User: What is the target, and where is its site?

Expert: It is a cyanobacterial (2Fe-2S)-binding protein, possibly a single domain of it. The site spans a largely hydrophobic helical stretch, a loop rich in glycine and cysteine, and the lysine-bearing tail.

User: The binder is a nanobody, numbered sequentially along its chain.

Target: MTTIKFLKEDREVVVADGANLRLKAIENRIDIYTFVGKMTNCGGYGQCGTCLVEVVEGMEHLSPLTDTEKNKLKKKPPTYRLACQALVNGDVTIKTKPSTK

Starting design: QVQLQESGGGLVQAGGSLRLSCAGSGRSLSDYNMAWFRQAPGKEREFVSSIIGDFDFTVYRDSVKGRFTIARDNAANAVYLQMNSLKPEDTAVYYCAADDEEYDQAYWGQGTQVTVSS

Structure prediction before any mutation:
């Protein structure tokens, strides 16, 4: 069993290994999208970049960066992931809606 | 707080082009996820296009894909919507929007009217 800690929300969510970070956030009513992000309606396929999170701890427990993430996150700190592209295989601490600046 | 002002709307014949501008003041628009919405009379406001974050990821409503282009110009503190191959169905008031600081609402501009005659 694996624990996702959502730092801002002070919530912990227990998931099975291989769980999709975006889907588990949504299932547990963790608001990962900005207003514009919600209205963009990209469906979680990584195209819109609006599921951006910061990995505070446990990056090594997430699946490797996808090609989509490599392209979309070129200018972001290495601690940033797209939640829709990240599979969780160990304990991780996540900061939602990180500063884009 | 950021303030947004749209311009560039007008009357154009079908097949024509317009470029809408959204000028920002008070804050740099480079800090914001930005979007264009539109609202035709008697209809709900609908998403048109967005440009997300400083990596400028763009998304388009299917009905405008290939005809409209969103772009950010940080030096001018503006976002643009280039609208080509306009159709009467594109007739609406176009609104510029930016995420607020808490990301649960948006700042909105006043809107600019686009009218496409057949």
């Amino acid at each position: 069993m694996t624990t996702i800690k959502f730092l801002k929300e002070d919530r912990e969510v227990v998931v099975a290994d291989g769980a999709n970070l975006r889907l588990k956030a949504i299932e547990n009513r963790i608001d990962i999208y900005t207003f514009v992000g919600k209205m963009t309606n990209c469906g979680g396929y990584g195209q819109c970049g609006t599921c951006l999170v910061e990995v505070v701890e446990g990056m090594e427990h997430l699946s490797p960066l996808t090609d989509t993430e490599k392209n979309k996150l070129k200018k972001k700190p290495p601690t940033y992931r797209l939640a829709c592209q990240a599979l969780v295989n160990g304990d991780v601490t996540i900061k939602t809606k990180p500063s884009t600046k | 707080q950021v303030q947004l002002q749209e311009s560039g709307g007008g009357l154009v014949q079908a097949g024509g082009s317009l470029r809408l501008s959204c000028a920002g003041s008070g804050r740099s628009l480079s800090d914001y996820n930005m979007a264009w919405f539109r609202q035709a009379p008697g209809k709900e406001r609908e998403f048109v296009s967005s440009i997300i974050g400083d990596f400028d990821f763009t998304v388009y409503r299917d009905s405008v894909k290939g005809r409209f282009t969103i772009a950010r110009d940080n030096a001018a503190n503006a976002v643009y919507l280039q609208m080509n191959s306009l159709k009467p169905e594109d007739t609406a008031v176009y609104y510029c929007a930016a995420d607020d600081e808490e990301y649960d609402q948006a700042y909105w501009g006043q809107g600019t009217q686009v009218t496409v005659s057949s």

What does F55K in CDR2 do?

Expert: Predicted binding is weaker, with no reliable placement of the nanobody. Like every structure and outcome here, that is computed rather than measured. F55 rests against target G49, and a charged lysine probably makes a poor cover for that spot.

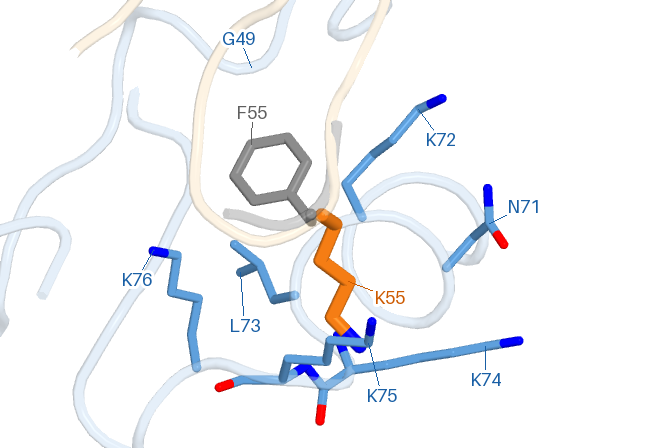
F55K overlaid on the earlier pose near target G49 and K72, with the old side chain gray, the new one orange and target residues blue. Only one of the repeated predictions is pictured each time, with dashes for its possible hydrogen bonds; the discussion ignores those that don't recur across predictions.

User: And I52T, also in CDR2?

Expert: Predicted affinity is about the same. Isoleucine leans on target T50, whereas threonine touches target C48 and hydrogen-bonds to its backbone, apparently an even trade. The starting sequence remains the working design.

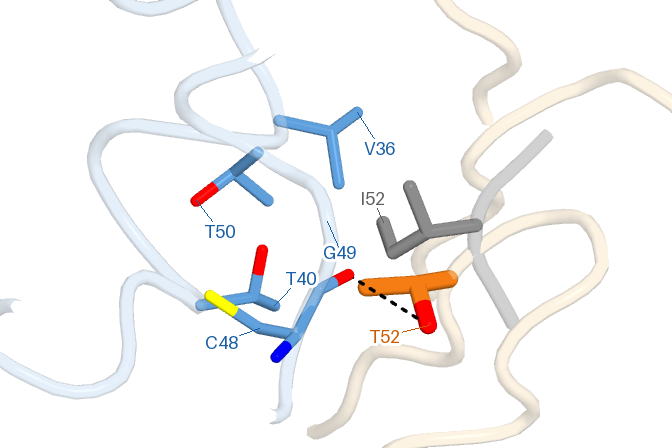
I52T beside target C48 and T50.

User: What about S50P with G53R, in the same loop?

Expert: This mutant is predicted to bind more tightly and becomes the working design. Proline replaces serine's hydrogen bond to target T40 with packing, while V59 loses touch with that threonine. G53 has no consistent partner, but arginine reaches the target's tail, hydrogen-bonding to T100 and the P98 backbone. That reach may help, though neither mutation is tested alone.

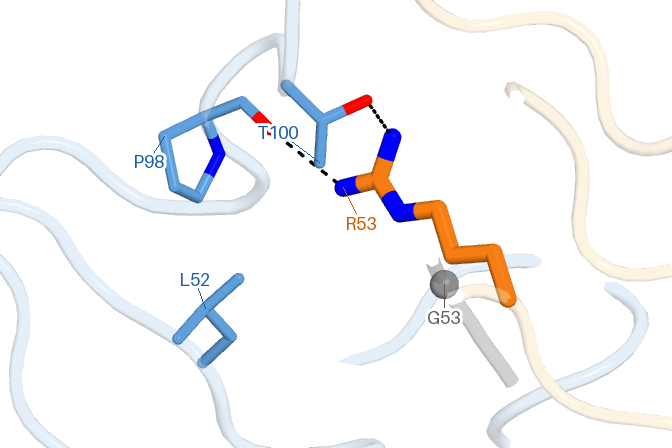
G53R with target L52, P98 and T100.

User: How does D99P in CDR3 fare?

Expert: It is predicted to weaken binding sharply, leaving no dependable pose. D99 hydrogen-bonds to target T34 and the backbone of F35 and V36. Proline's side chain cannot make those bonds, and its ring may also distort CDR3.

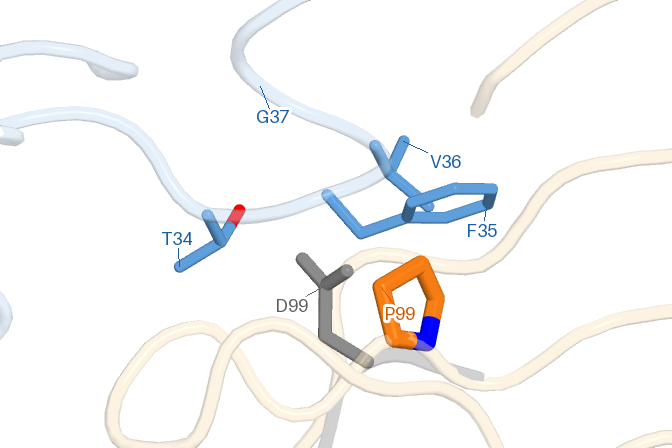
D99P overlaid on the earlier pose near target T34, F35 and V36.

User: Suppose R27Y in CDR1 is paired with P50Y.

Expert: Predicted affinity decreases greatly, and the complex has no trustworthy arrangement. Losing R27 removes a positive charge near target K101, which seems harmless. A bulky tyrosine may not fit where P50 meets target T40, but the two effects cannot be separated.

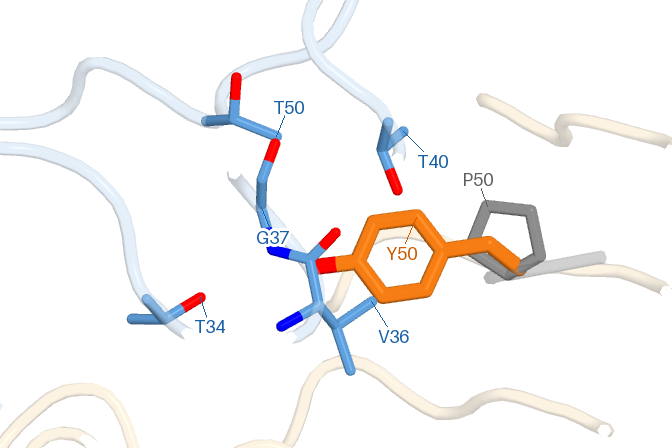
P50Y overlaid on the earlier pose near target V36 and T40.

User: What happens with D54N plus D99F?

Expert: Predicted binding is far weaker, again without a credible pose. Asparagine lacks the charge for D54's salt bridge to target K76, and phenylalanine cannot reproduce D99's hydrogen bonds. Either loss could contribute.

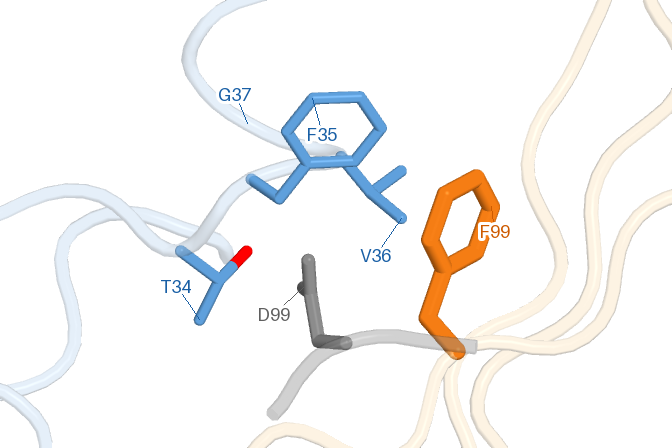
D99F with target T34, F35 and V36.

User: And E101Y in CDR3?

Expert: It is predicted to boost binding, so it joins the working design. Glutamate only grazes target S99. Tyrosine lies against target T34, K97 and S99, and its backbone hydrogen-bonds to target K8. The broad ring probably fills underused space. CDR2 also adjusts, bringing R53 and F55 against target L52.

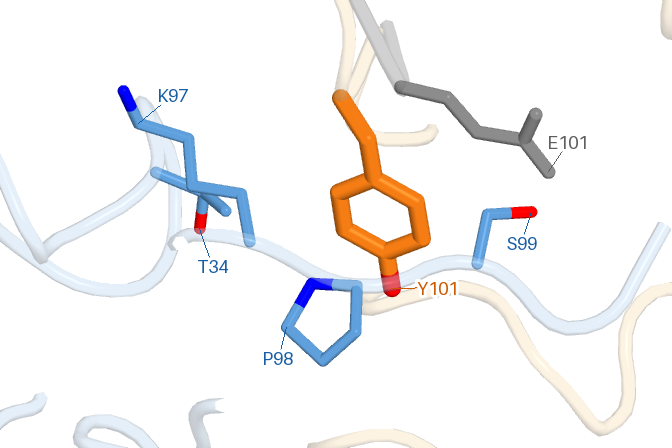
E101Y among target T34, K97 and S99.

User: What does S28T in CDR1 do?

Expert: Predicted binding is essentially unchanged, and the mutation is set aside. Neither serine nor threonine holds a lasting contact with the target.

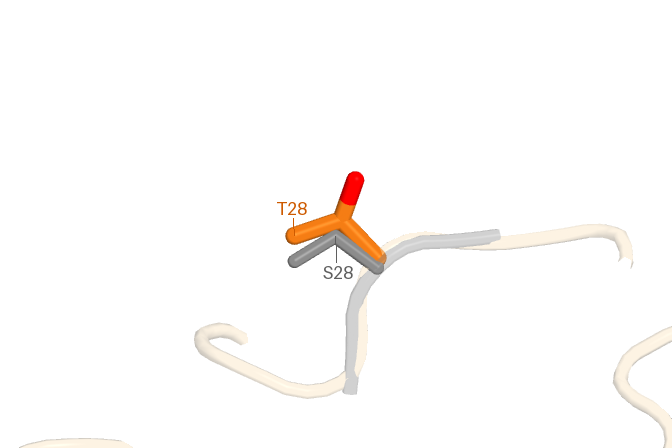
S28T, with no target residue close enough to draw.

User: What if S28T and I52T come together?

Expert: Predicted affinity increases, and both are carried forward. T28 still has no steady partner. I52 now lies against target T40, G49 and T50; threonine keeps the T40 contact and adds a hydrogen bond to the target's C48 backbone. Binder S30 and R53 also gain contacts with the tail. Each mutation was neutral alone, I52T in an earlier design, so the gain may depend on the pairing or the changed surroundings.

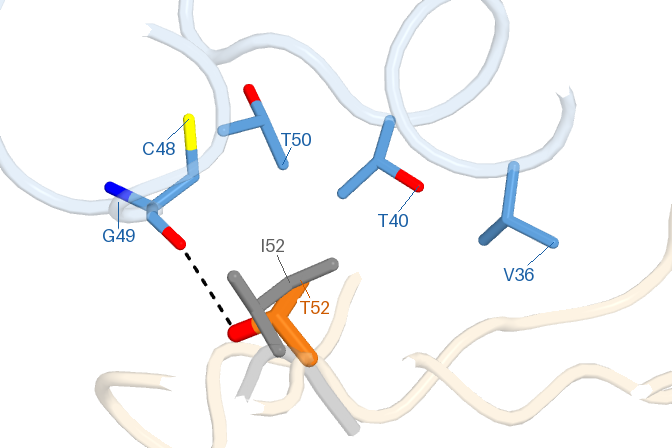
I52T near target T40, C48 and G49.

User: How about F57I in CDR2?

Expert: This mutant is predicted to bind more weakly. Phenylalanine spans target T40, Q47 and C48, while isoleucine reaches only C48. Binder T52 also loses its hydrogen bond, suggesting that the ring helps seat the whole loop.

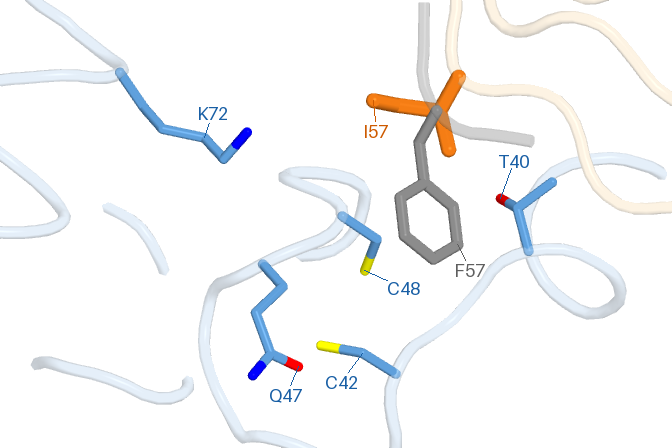
F57I with target T40, Q47 and C48.

User: And R53L?

Expert: It is predicted to diminish binding severely, and no convincing pose emerges. Despite the like charge of nearby target K76, arginine hydrogen-bonds to the backbone of target P98 and S99 and lies against K101. Leucine has no side-chain donors, which likely explains the drop.

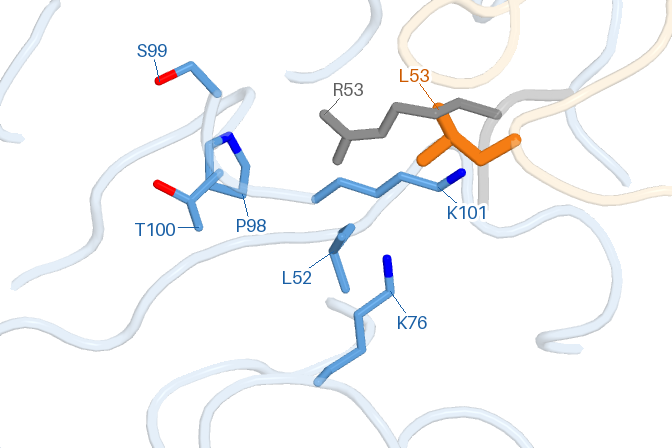
R53L overlaid on the earlier pose near target P98, S99 and K101.

User: What comes of F55L?

Expert: Predicted binding is much weaker. F55 now nestles among target C48, G49, K72 and L82, and leucine retains only G49 and K72. Together with the lysine result, this suggests that the pocket needs a large, flat ring and that hydrophobicity alone is insufficient.

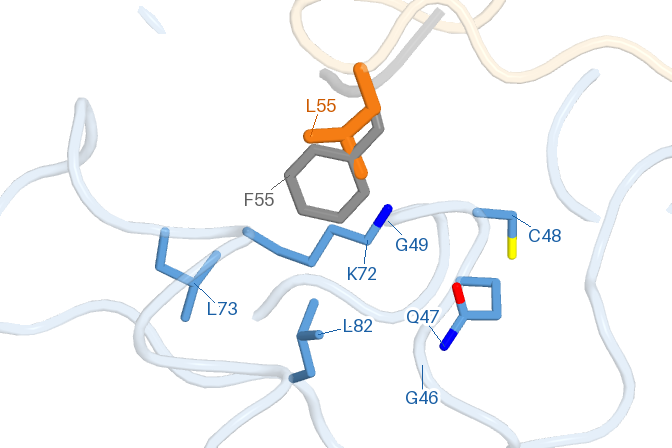
F55L among target C48, G49, K72 and L82.

User: What about D104N in CDR3?

Expert: Predicted affinity holds roughly steady, so D104 stays. Aspartate forms a salt bridge with target K97 but sits near the negative charge of target D31. Asparagine gives up the bridge, still touches K97 and hydrogen-bonds to that target aspartate. The effects plausibly cancel.

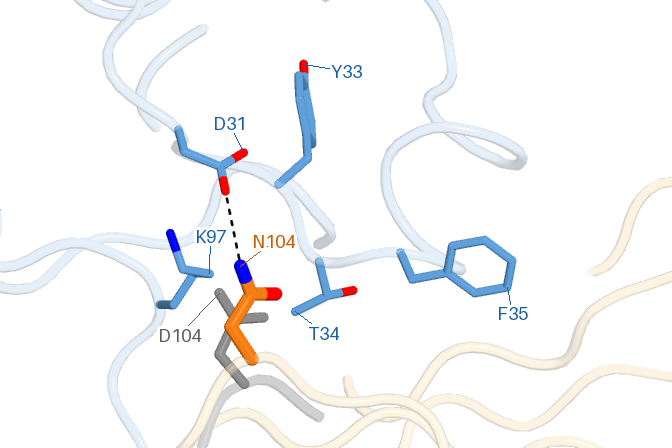
D104N near target D31 and K97.

User: And the reversal, Y101E?

Expert: It is predicted to weaken binding. Tyrosine's packing against target T34 and K97 dwindles to glancing contact, and binder S30 and R53 lose bonds to the tail. The ring seems to serve better here than a negative charge, even beside a lysine.

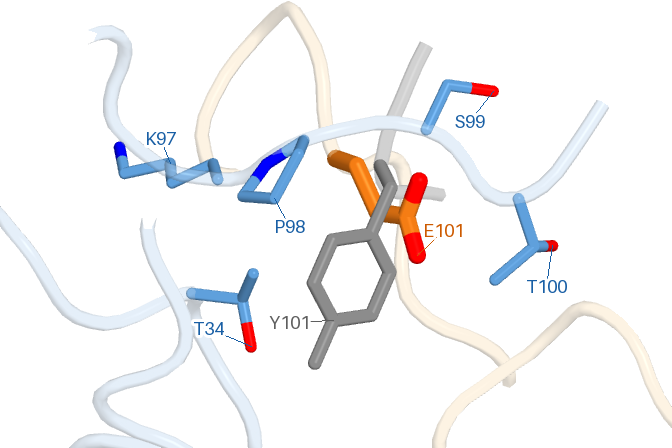
Y101E with target T34, K97 and S99.

User: What does D54Y in CDR2 do?

Expert: Predicted binding is stronger, and this mutant becomes the working design. The salt bridge to target K76 goes, but tyrosine lies against both that lysine and target L52. Covering their nonpolar carbons may be worth more than an exposed charge pair. Binder D31 gains a hydrogen bond to target T100 and D104 a salt bridge to target K38, while S30 and R53 shed some tail contacts.

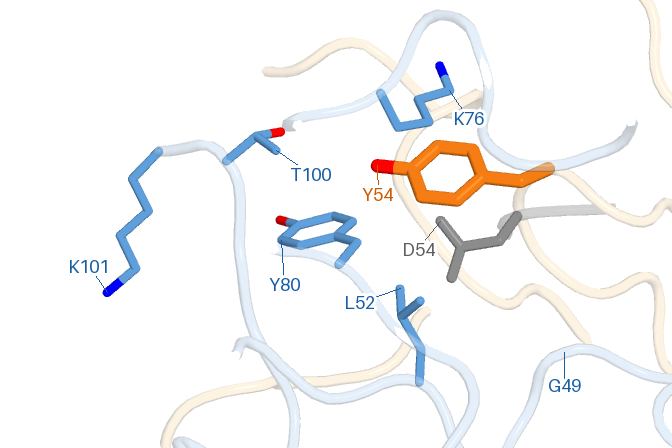
D54Y beside target L52 and K76.

User: How does Y54R with Y101F fare?

Expert: Predicted affinity decreases steeply. Arginine loses the contact with target L52 and sets a positive charge beside target K76. Phenylalanine still meets target T34 and S99, but the backbone bond to target K8 disappears, as does binder D31's bond to target T100. Repulsion is a plausible cause, though neither mutation is isolated.

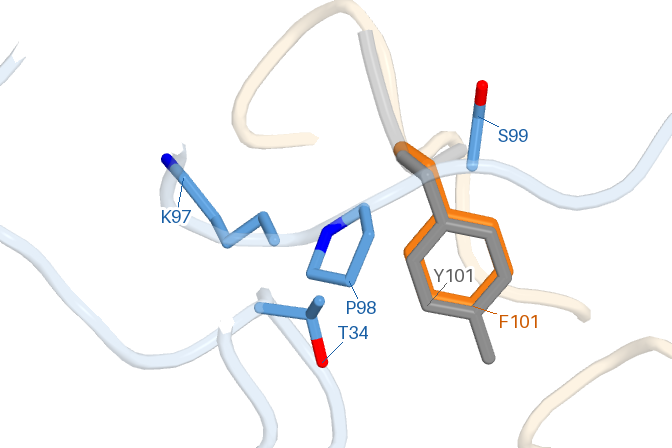
Y101F near target T34 and S99.

User: And D99H?

Expert: The mutant is predicted to bind far more weakly, with no reliable pose. Histidine can hydrogen-bond, but it is bulkier and lacks the negative charge. It probably cannot match aspartate's fit against target T34 and the F35 and V36 backbone.

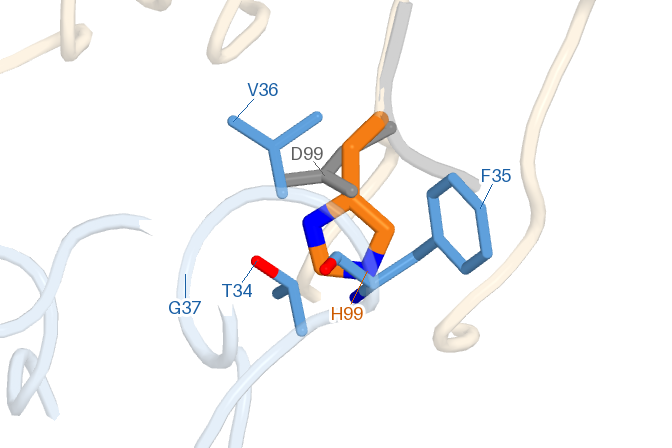
D99H overlaid on the earlier pose near target T34, F35 and V36.

User: Which design comes out best overall?

Expert: The working design carrying S28T, S50P, I52T, G53R, D54Y and E101Y. Its predicted binding is much stronger than the starting design's, and its interface is modelled with confidence.

Final design: QVQLQESGGGLVQAGGSLRLSCAGSGRTLSDYNMAWFRQAPGKEREFVSPITRYFDFTVYRDSVKGRFTIARDNAANAVYLQMNSLKPEDTAVYYCAADDYEYDQAYWGQGTQVTVSS

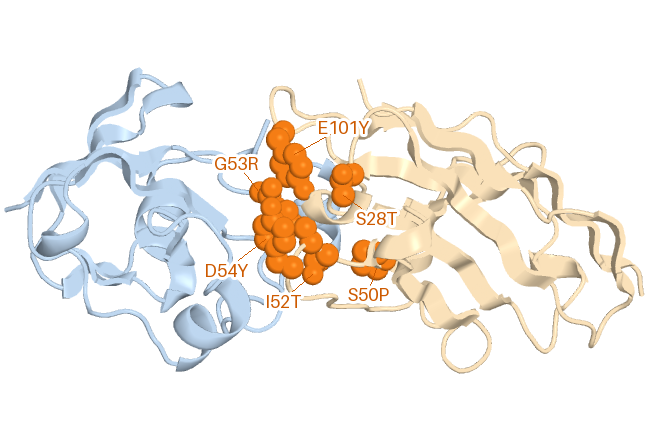
The whole final complex, with the target pale blue, the binder pale orange and side chains that differ from the start as orange spheres.

User: So what does this target want from a binder?

Expert: The predictions favor aspartate at binder position 99, bonding to target T34 and the start of the adjoining helix. Binder F37, F47 and W108 cover target F35 and M39, although no mutant tests them.

In CDR2, they favor phenylalanines at 55 and 57 around the target's C48 loop, arginine at 53 to reach the tail's backbone, and tyrosine at 54 over target L52 and K76. Compact proline at 50 and threonine at 52 fit against target T40, though their gains come only in pairs of mutations. In CDR3, tyrosine at 101 is preferred against target T34 and the tail, while 104 accepts aspartate or asparagine.

They argue against replacing D99, trading the rings at 55 or 57 for smaller or charged side chains, putting leucine at 53, or returning to glutamate at 101. Bulk at 50 and positive charge at 54 also look unfavorable, with less certainty because each appears only alongside another mutation.